# Substitutions at a nanobody's interface with polyribonucleotide nucleotidyltransferase

The target was polyribonucleotide nucleotidyltransferase from Lachnospiraceae.

Target sequence: MMDKAVEYIKTIVTDYQEGQIFQGIVVSIKEFGAFIEFAPGKEGMVHISKIARERINRVEDVLTLGDKVTVVCLGKDKMGRMSFSMKDVAQK

Starting nanobody, numbered sequentially along the chain: DVQLVESGGGLVQPGGSLRLSCAASESDIADDFMAWYRQGPGEQRELVAVIKSGGIINYADSVKGRFTISRDNAKNMVYLLMSNLRPEDTAVYYCNRYFAGPWGQGTQVTVSS

Predicted structure:
Amino acid sequence: MMDKAVEYIKTIVTDYQEGQIFQGIVVSIKEFGAFIEFAPGKEGMVHISKIARERINRVEDVLTLGDKVTVVCLGKDKMGRMSFSMKDVAQK
Amino acid sequence: DVQLVESGGGLVQPGGSLRLSCAASESDIADDFMAWYRQGPGEQRELVAVIKSGGIINYADSVKGRFTISRDNAKNMVYLLMSNLRPEDTAVYYCNRYFAGPWGQGTQVTVSS
């Protein structure tokens, strides 16, 4: 039982690796990017430079709170948060 | 592989209106994020408007209140209604899926008196 819980936690952590694709919801918008909830209680961040391939002036040019977006994981930042891209994956 | 054909551009006086059309073939674009972009002479291509799944729409600040994006899923079409046009709106306009894809030829909009 405890060994299964440790393996489950490790599996959850490894499930959030570079190249994984998630559908998530925009839960916060900042000047530098947007925070995406991709699983209950789990967030990652898409930097403004990763929102669109083409020039945008503000995150709000593209995103609204509550938007459903598709993101690809780029890895983790210095704080252990998932870093995402919208521009490198199809948006449904 | 979606193919997108833009049309409806032309020469228009300042203050005028145009409606651009984007016809999609080979793939259904209903409920996709679809966007209009433009590229002026010597400029980088920039996003103008996006229509997202569920119908949520955002605009670049420079066109808010003047441009309207819409779609007709039955016809597999996306539109851009441009009103109160200004000389700085002069550009080649492109329709595309939001994230990527090959660019079409675009449609030229020229705003000049």

All structures and binding effects described here were predicted by computation, and none was measured in a laboratory.

## Aromatic residues and the CDR2 loop

With F33Q/Y98M, the nanobody was predicted to bind less well than its parent, the starting design. In CDR1, F33 had rested against target Q91 and K92. In CDR3, Y98 had hydrogen-bonded to the backbone of target I51 and packed against I51, A52, V62, M86 and Q91. The variant could not be placed reliably on the target. Losing the broad aromatic surfaces may have hurt, but the two substitutions could not be judged separately.

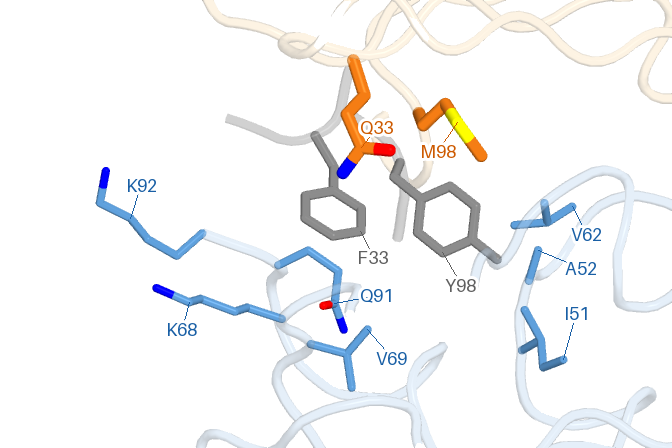
F33Q/Y98M near target I51, A52, V62, Q91 and K92, with old side chains in gray, new ones in orange and target residues in blue. Dashes in these pictures mark polar contacts in a single prediction; some don't hold up in repeat predictions, and the text doesn't count them.

N58H seemed to hurt predicted binding. This CDR2 asparagine had hydrogen-bonded to target T64 and the backbone of E60 and L63, while lying against target D61 and V62. Its compact amide can both donate and accept hydrogen bonds, in a geometry that histidine may have struggled to copy, although no dependable pose emerged to show this.

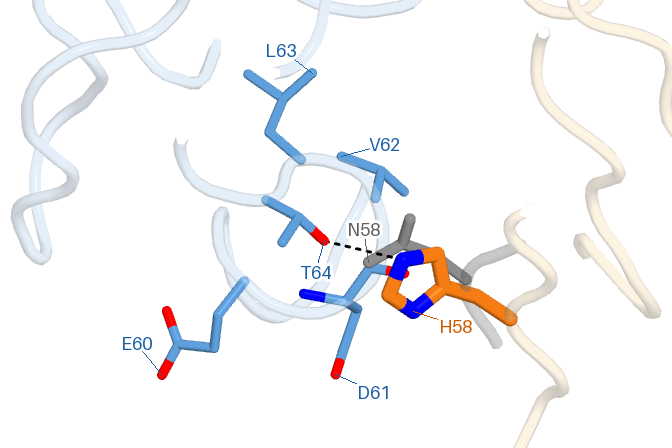
N58H beside target residues E60 to T64.

The I56V variant was modelled to bind about as tightly as the parent, which was retained. Both side chains only grazed target T64 and D67, so shortening this CDR2 residue probably cost little. A backbone hydrogen bond between binder R45 and target R55 disappeared without an evident penalty.

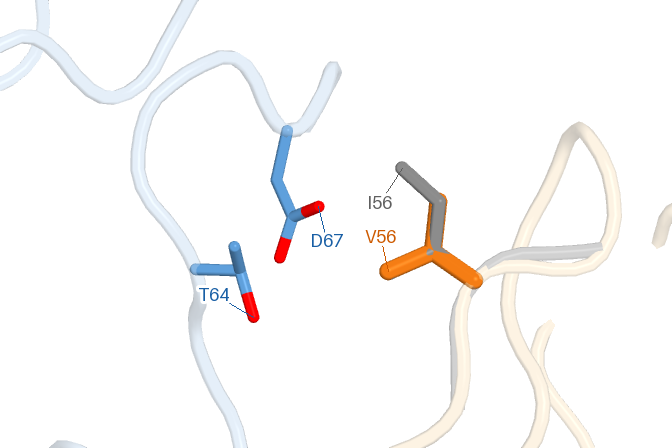
I56V beside target T64 and D67.

For F33Y/V50T, predicted binding was lower. Each substitution put a hydroxyl into a packing contact: F33 had met target Q91 and K92, and V50 had met target V62. Burying a hydroxyl without a partner is costly, but the variant's placement was too uncertain to confirm that explanation or blame either change.

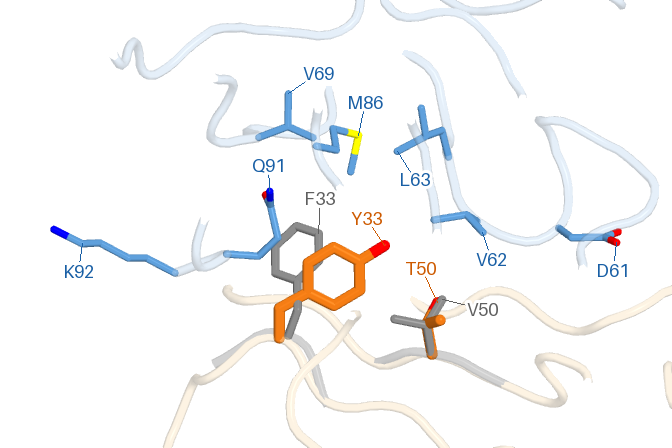
F33Y/V50T overlaid on the parent's pose, near target V62, Q91 and K92.

The N58F mutant was expected to bind less avidly than the parent, and it yielded no trustworthy pose. A phenyl ring cannot replace an amide's hydrogen bonds. Together with N58H, this suggested that the target's E60 to T64 stretch preferred a small polar partner.

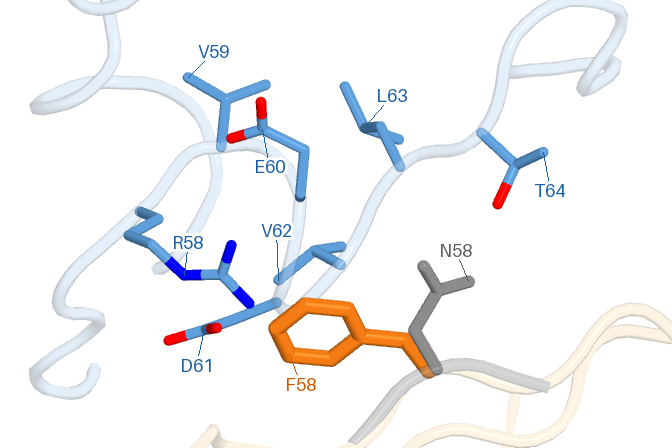
N58F overlaid on the parent's pose, beside target residues R58 to T64.

## CDR3 and binder positions 33 and 58

With F99D in place, the design was predicted to outperform the parent by a wide margin, and it became the new parent. F99 had packed against target K87, V89 and A90 and made a backbone hydrogen bond to R53, whereas D99 kept only the A90 contact. Elsewhere, binder R45 gained a salt bridge with target E54, binder K64 no longer sat near the like-charged target R58, and Y98 stopped packing against target I51. The thinner contacts at position 99 did not explain the gain. A small polar residue may have let the wider interface settle more favorably.

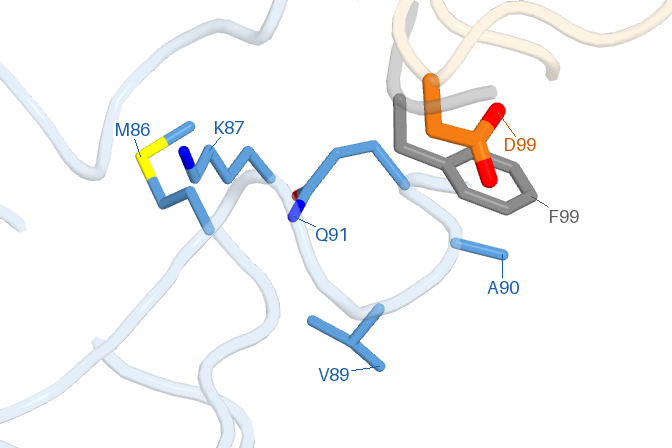
F99D near target M86, K87, V89 and A90.

F33W/N58H appeared to weaken computed binding. W33 added packing against target V69 and M86 and a backbone hydrogen bond with Q91. H58 still bonded to the backbone of target E60, but exchanged the hydrogen bonds to L63 and T64 for bonding to the V62 backbone. Binder K64 also returned to the vicinity of target R58. The earlier N58H result made histidine the likelier culprit, though this design did not isolate it.

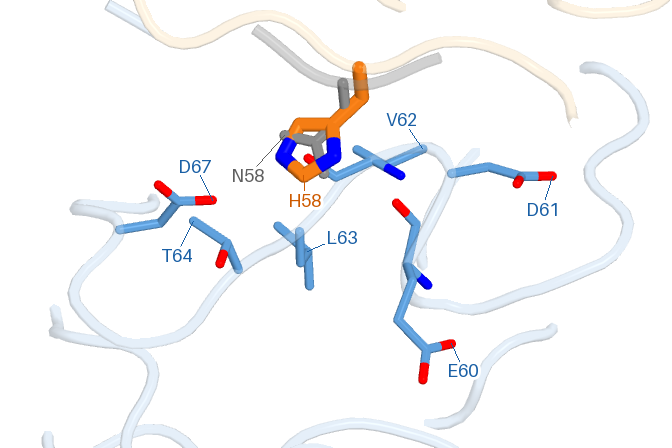
The N58H substitution beside target E60, V62, L63 and T64.

The Y98K variant was computed to bind far less tightly than the parent. Y98 had hydrogen-bonded to the backbone of target I51 and nestled against A52, V62 and Q91. The lysine variant had no reliable pose, but a charged, flexible chain was probably a poor replacement for a ring at this partly nonpolar site.

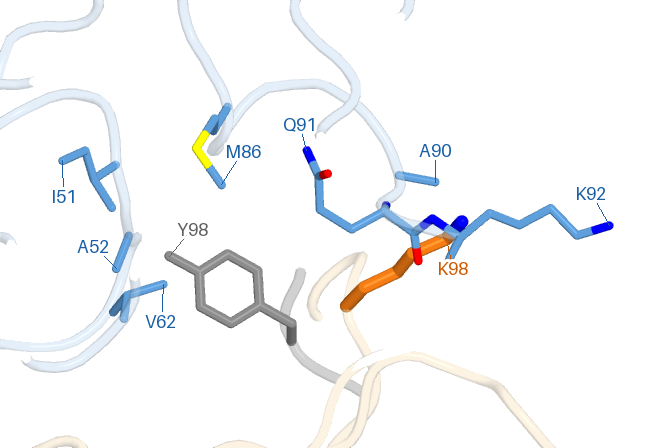
Y98K overlaid on the parent's pose, near target I51, A52, V62 and Q91.

## Position 56 in CDR2 and position 98 in CDR3

For I56R, predicted binding was much higher, and the substitution joined F99D in the parent. Isoleucine had only brushed target T64 and D67. Arginine lay against D67, formed a salt bridge with it and hydrogen-bonded to the backbone of target L65. Its length apparently carried it to a surface that the short, branched isoleucine and valine had hardly reached.

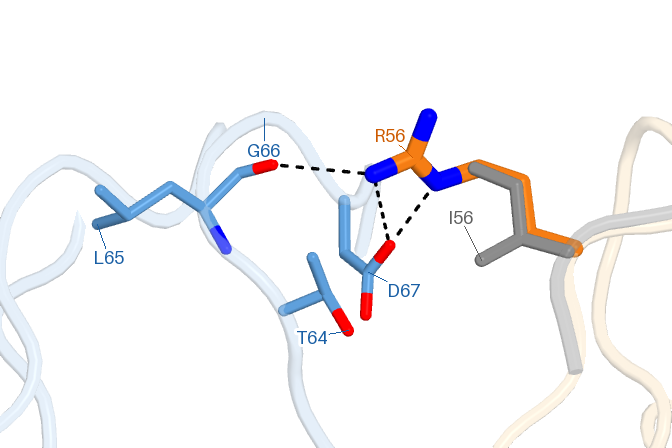
I56R beside target T64, L65, G66 and D67.

The Y98V mutant was expected to bind far less avidly than this parent. Valine still touched target A52 and made a backbone hydrogen bond with R53, but it lost the bond to I51 and the packing against V62 and Q91. Binder R45 also lost its salt bridge with target E54 and its backbone bond with R55, while F33 left target K92. The tyrosine thus seemed to support contacts well beyond its own.

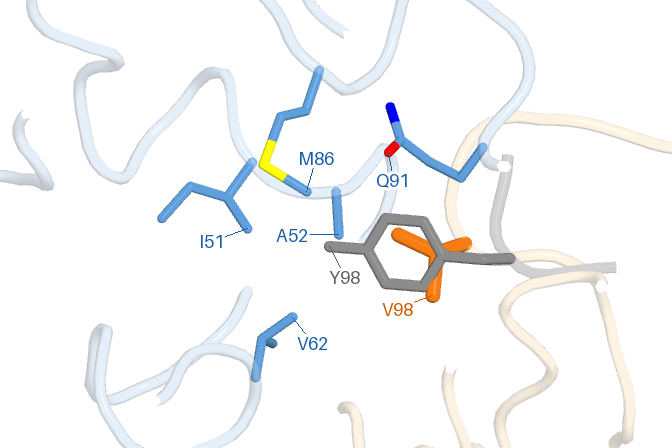
Y98V near target I51, A52, V62, M86 and Q91.

When R56H was made, the parent remained the better predicted binder. Histidine hydrogen-bonded to target D67, but gave up the salt bridge, the packing and the bond to the L65 backbone. Its shorter reach may have been the limitation. A new hydrogen bond from binder S53 to the backbone of target K92 did not compensate.

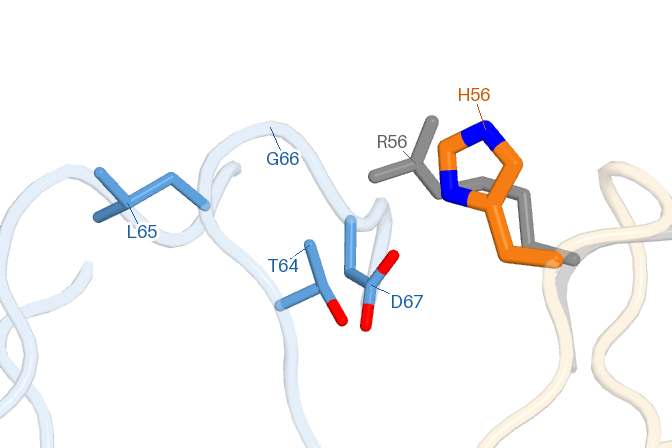
R56H beside target residues T64 to D67.

Y98M looked harmful to modelled binding. Like valine, methionine kept target A52 and gained a backbone bond with R53, while losing the contacts with I51, V62 and Q91. Binder R45 again lost its backbone bond with target R55. The penalty was milder than for valine or lysine, perhaps because a long, uncharged side chain came closer to replacing the ring.

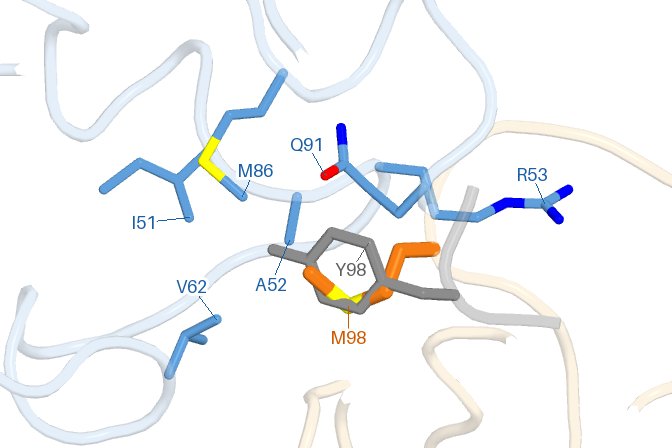
Y98M near target I51, A52, R53, V62 and Q91.

## The CDR loops around target M86, D67 and V62

The complex with the F33W/D99N variant was predicted to be tighter than the parent's, and both substitutions were carried forward. W33 lacked the backbone bond that F33 had made with target Q91 in this parent, but its larger ring covered V69 and M86 as well as Q91 and K92. D99 had by now only skimmed the target. N99 packed against target A52 and R53 and hydrogen-bonded to the backbone of I51, R53 and M86, plausibly because an amide can donate to backbone carbonyls and a carboxylate cannot. Either substitution, or both, could have produced the gain.

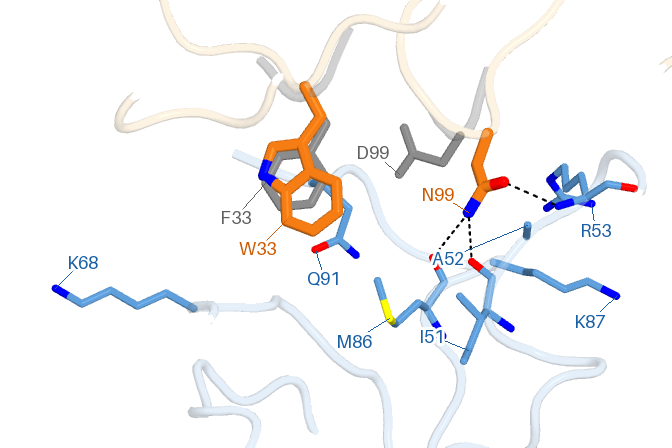
F33W/D99N near target I51, A52, R53, M86 and Q91.

For R56M, computed binding held about steady, and the parent kept arginine. Methionine lost the interactions with target L65 and D67 and leaned on T64 instead. The salt bridge was therefore apparently dispensable in this background. A long, flexible side chain able to reach the loop explained the results at position 56 better than charge alone.

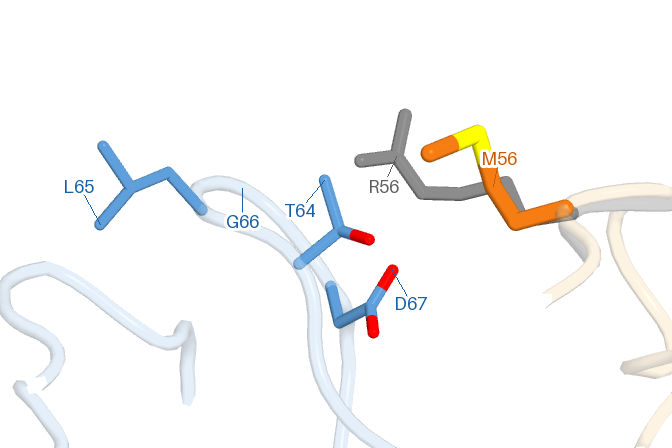
R56M beside target T64, L65, G66 and D67.

The K52G/R56Q mutant was expected to bind much less avidly than the parent, and it could not be positioned with confidence. K52 and R56 had both formed salt bridges with target D67, and K52 had also hydrogen-bonded to the backbone of target V62. Since R56M was tolerated, suspicion fell on losing K52 or both charges together. Glycine may also have loosened CDR2.

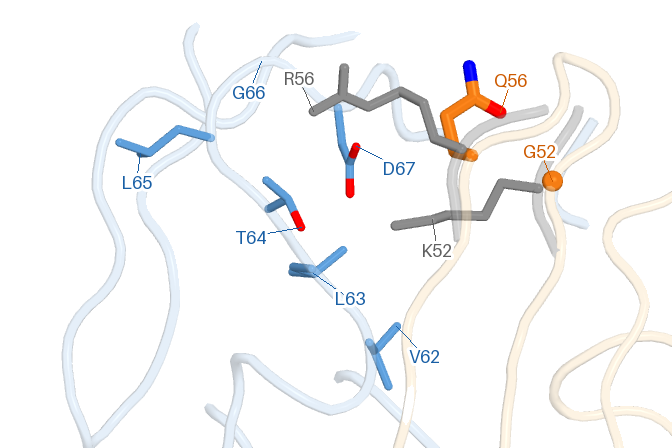
K52G/R56Q overlaid on the parent's pose, beside target residues V62 to D67.

With V50W/Y59R, the design was predicted to fall far behind the parent. W50 pressed against target D61 and V62, which V50 had only lightly touched in this parent. Y59 had grazed target R58, E60 and D61, whereas R59 found no lasting partner. CDR1 gained contacts with target Q91 and K92, but framework R45 lost its packing against target E54 and its backbone bond with R55, and binder E46 stopped packing against R55. The bulky tryptophan may have tilted the nanobody, although a contribution from Y59R could not be excluded.

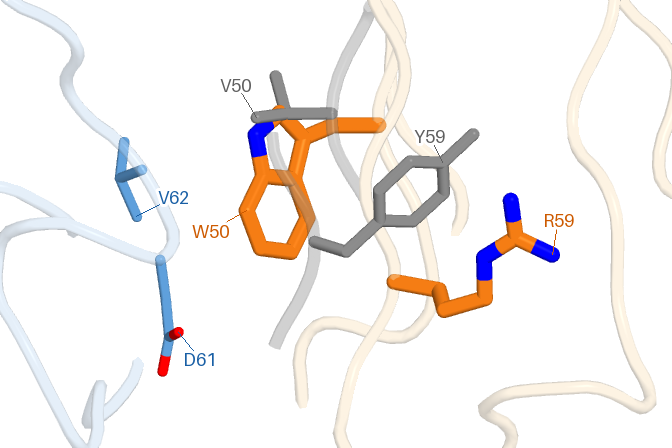
V50W/Y59R near target D61 and V62.

## The whole interface

The best design carried F33W/I56R/F99N and was predicted to bind far better than the starting nanobody, with a confidently modelled interface.

Final sequence: DVQLVESGGGLVQPGGSLRLSCAASESDIADDWMAWYRQGPGEQRELVAVIKSGGRINYADSVKGRFTISRDNAKNMVYLLMSNLRPEDTAVYYCNRYNAGPWGQGTQVTVSS

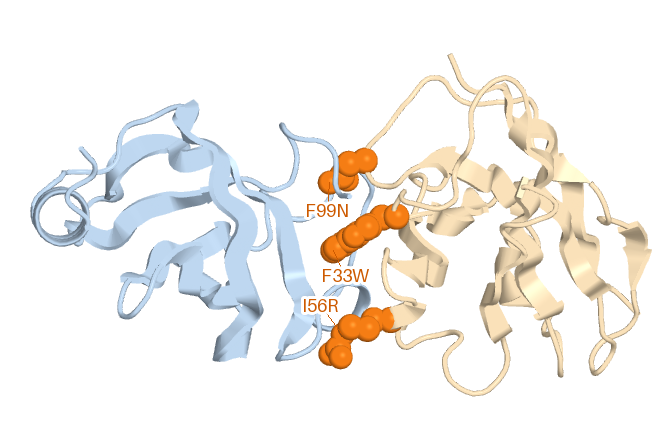
The final complex, with the target in pale blue, the binder in pale orange and the F33W/I56R/F99N side chains as orange spheres.

The predictions favored tyrosine at binder position 98, combining packing with a hydrogen bond to the target backbone, and small polar residues at 58 and 99, where asparagine bonded to that backbone too. They favored an aromatic ring at 33, although tryptophan improved the design only in company with N99. Position 56 did best with a long, flexible arginine or methionine, alongside K52 facing target D67. Framework Y37, R45, E46, L47 and W103 held the target's E54 to I56 stretch, but were never substituted, so their preferences remained untested.

The predictions disfavored replacing Y98, putting a ring at 58, returning to phenylalanine at 99 and shortening the side chain at 56. They also went against removing both positive charges near target D67, and against the paired substitutions that made V50 polar or bulky. Extra local contacts were no guarantee of better predicted binding, especially when the framework lost contacts in exchange.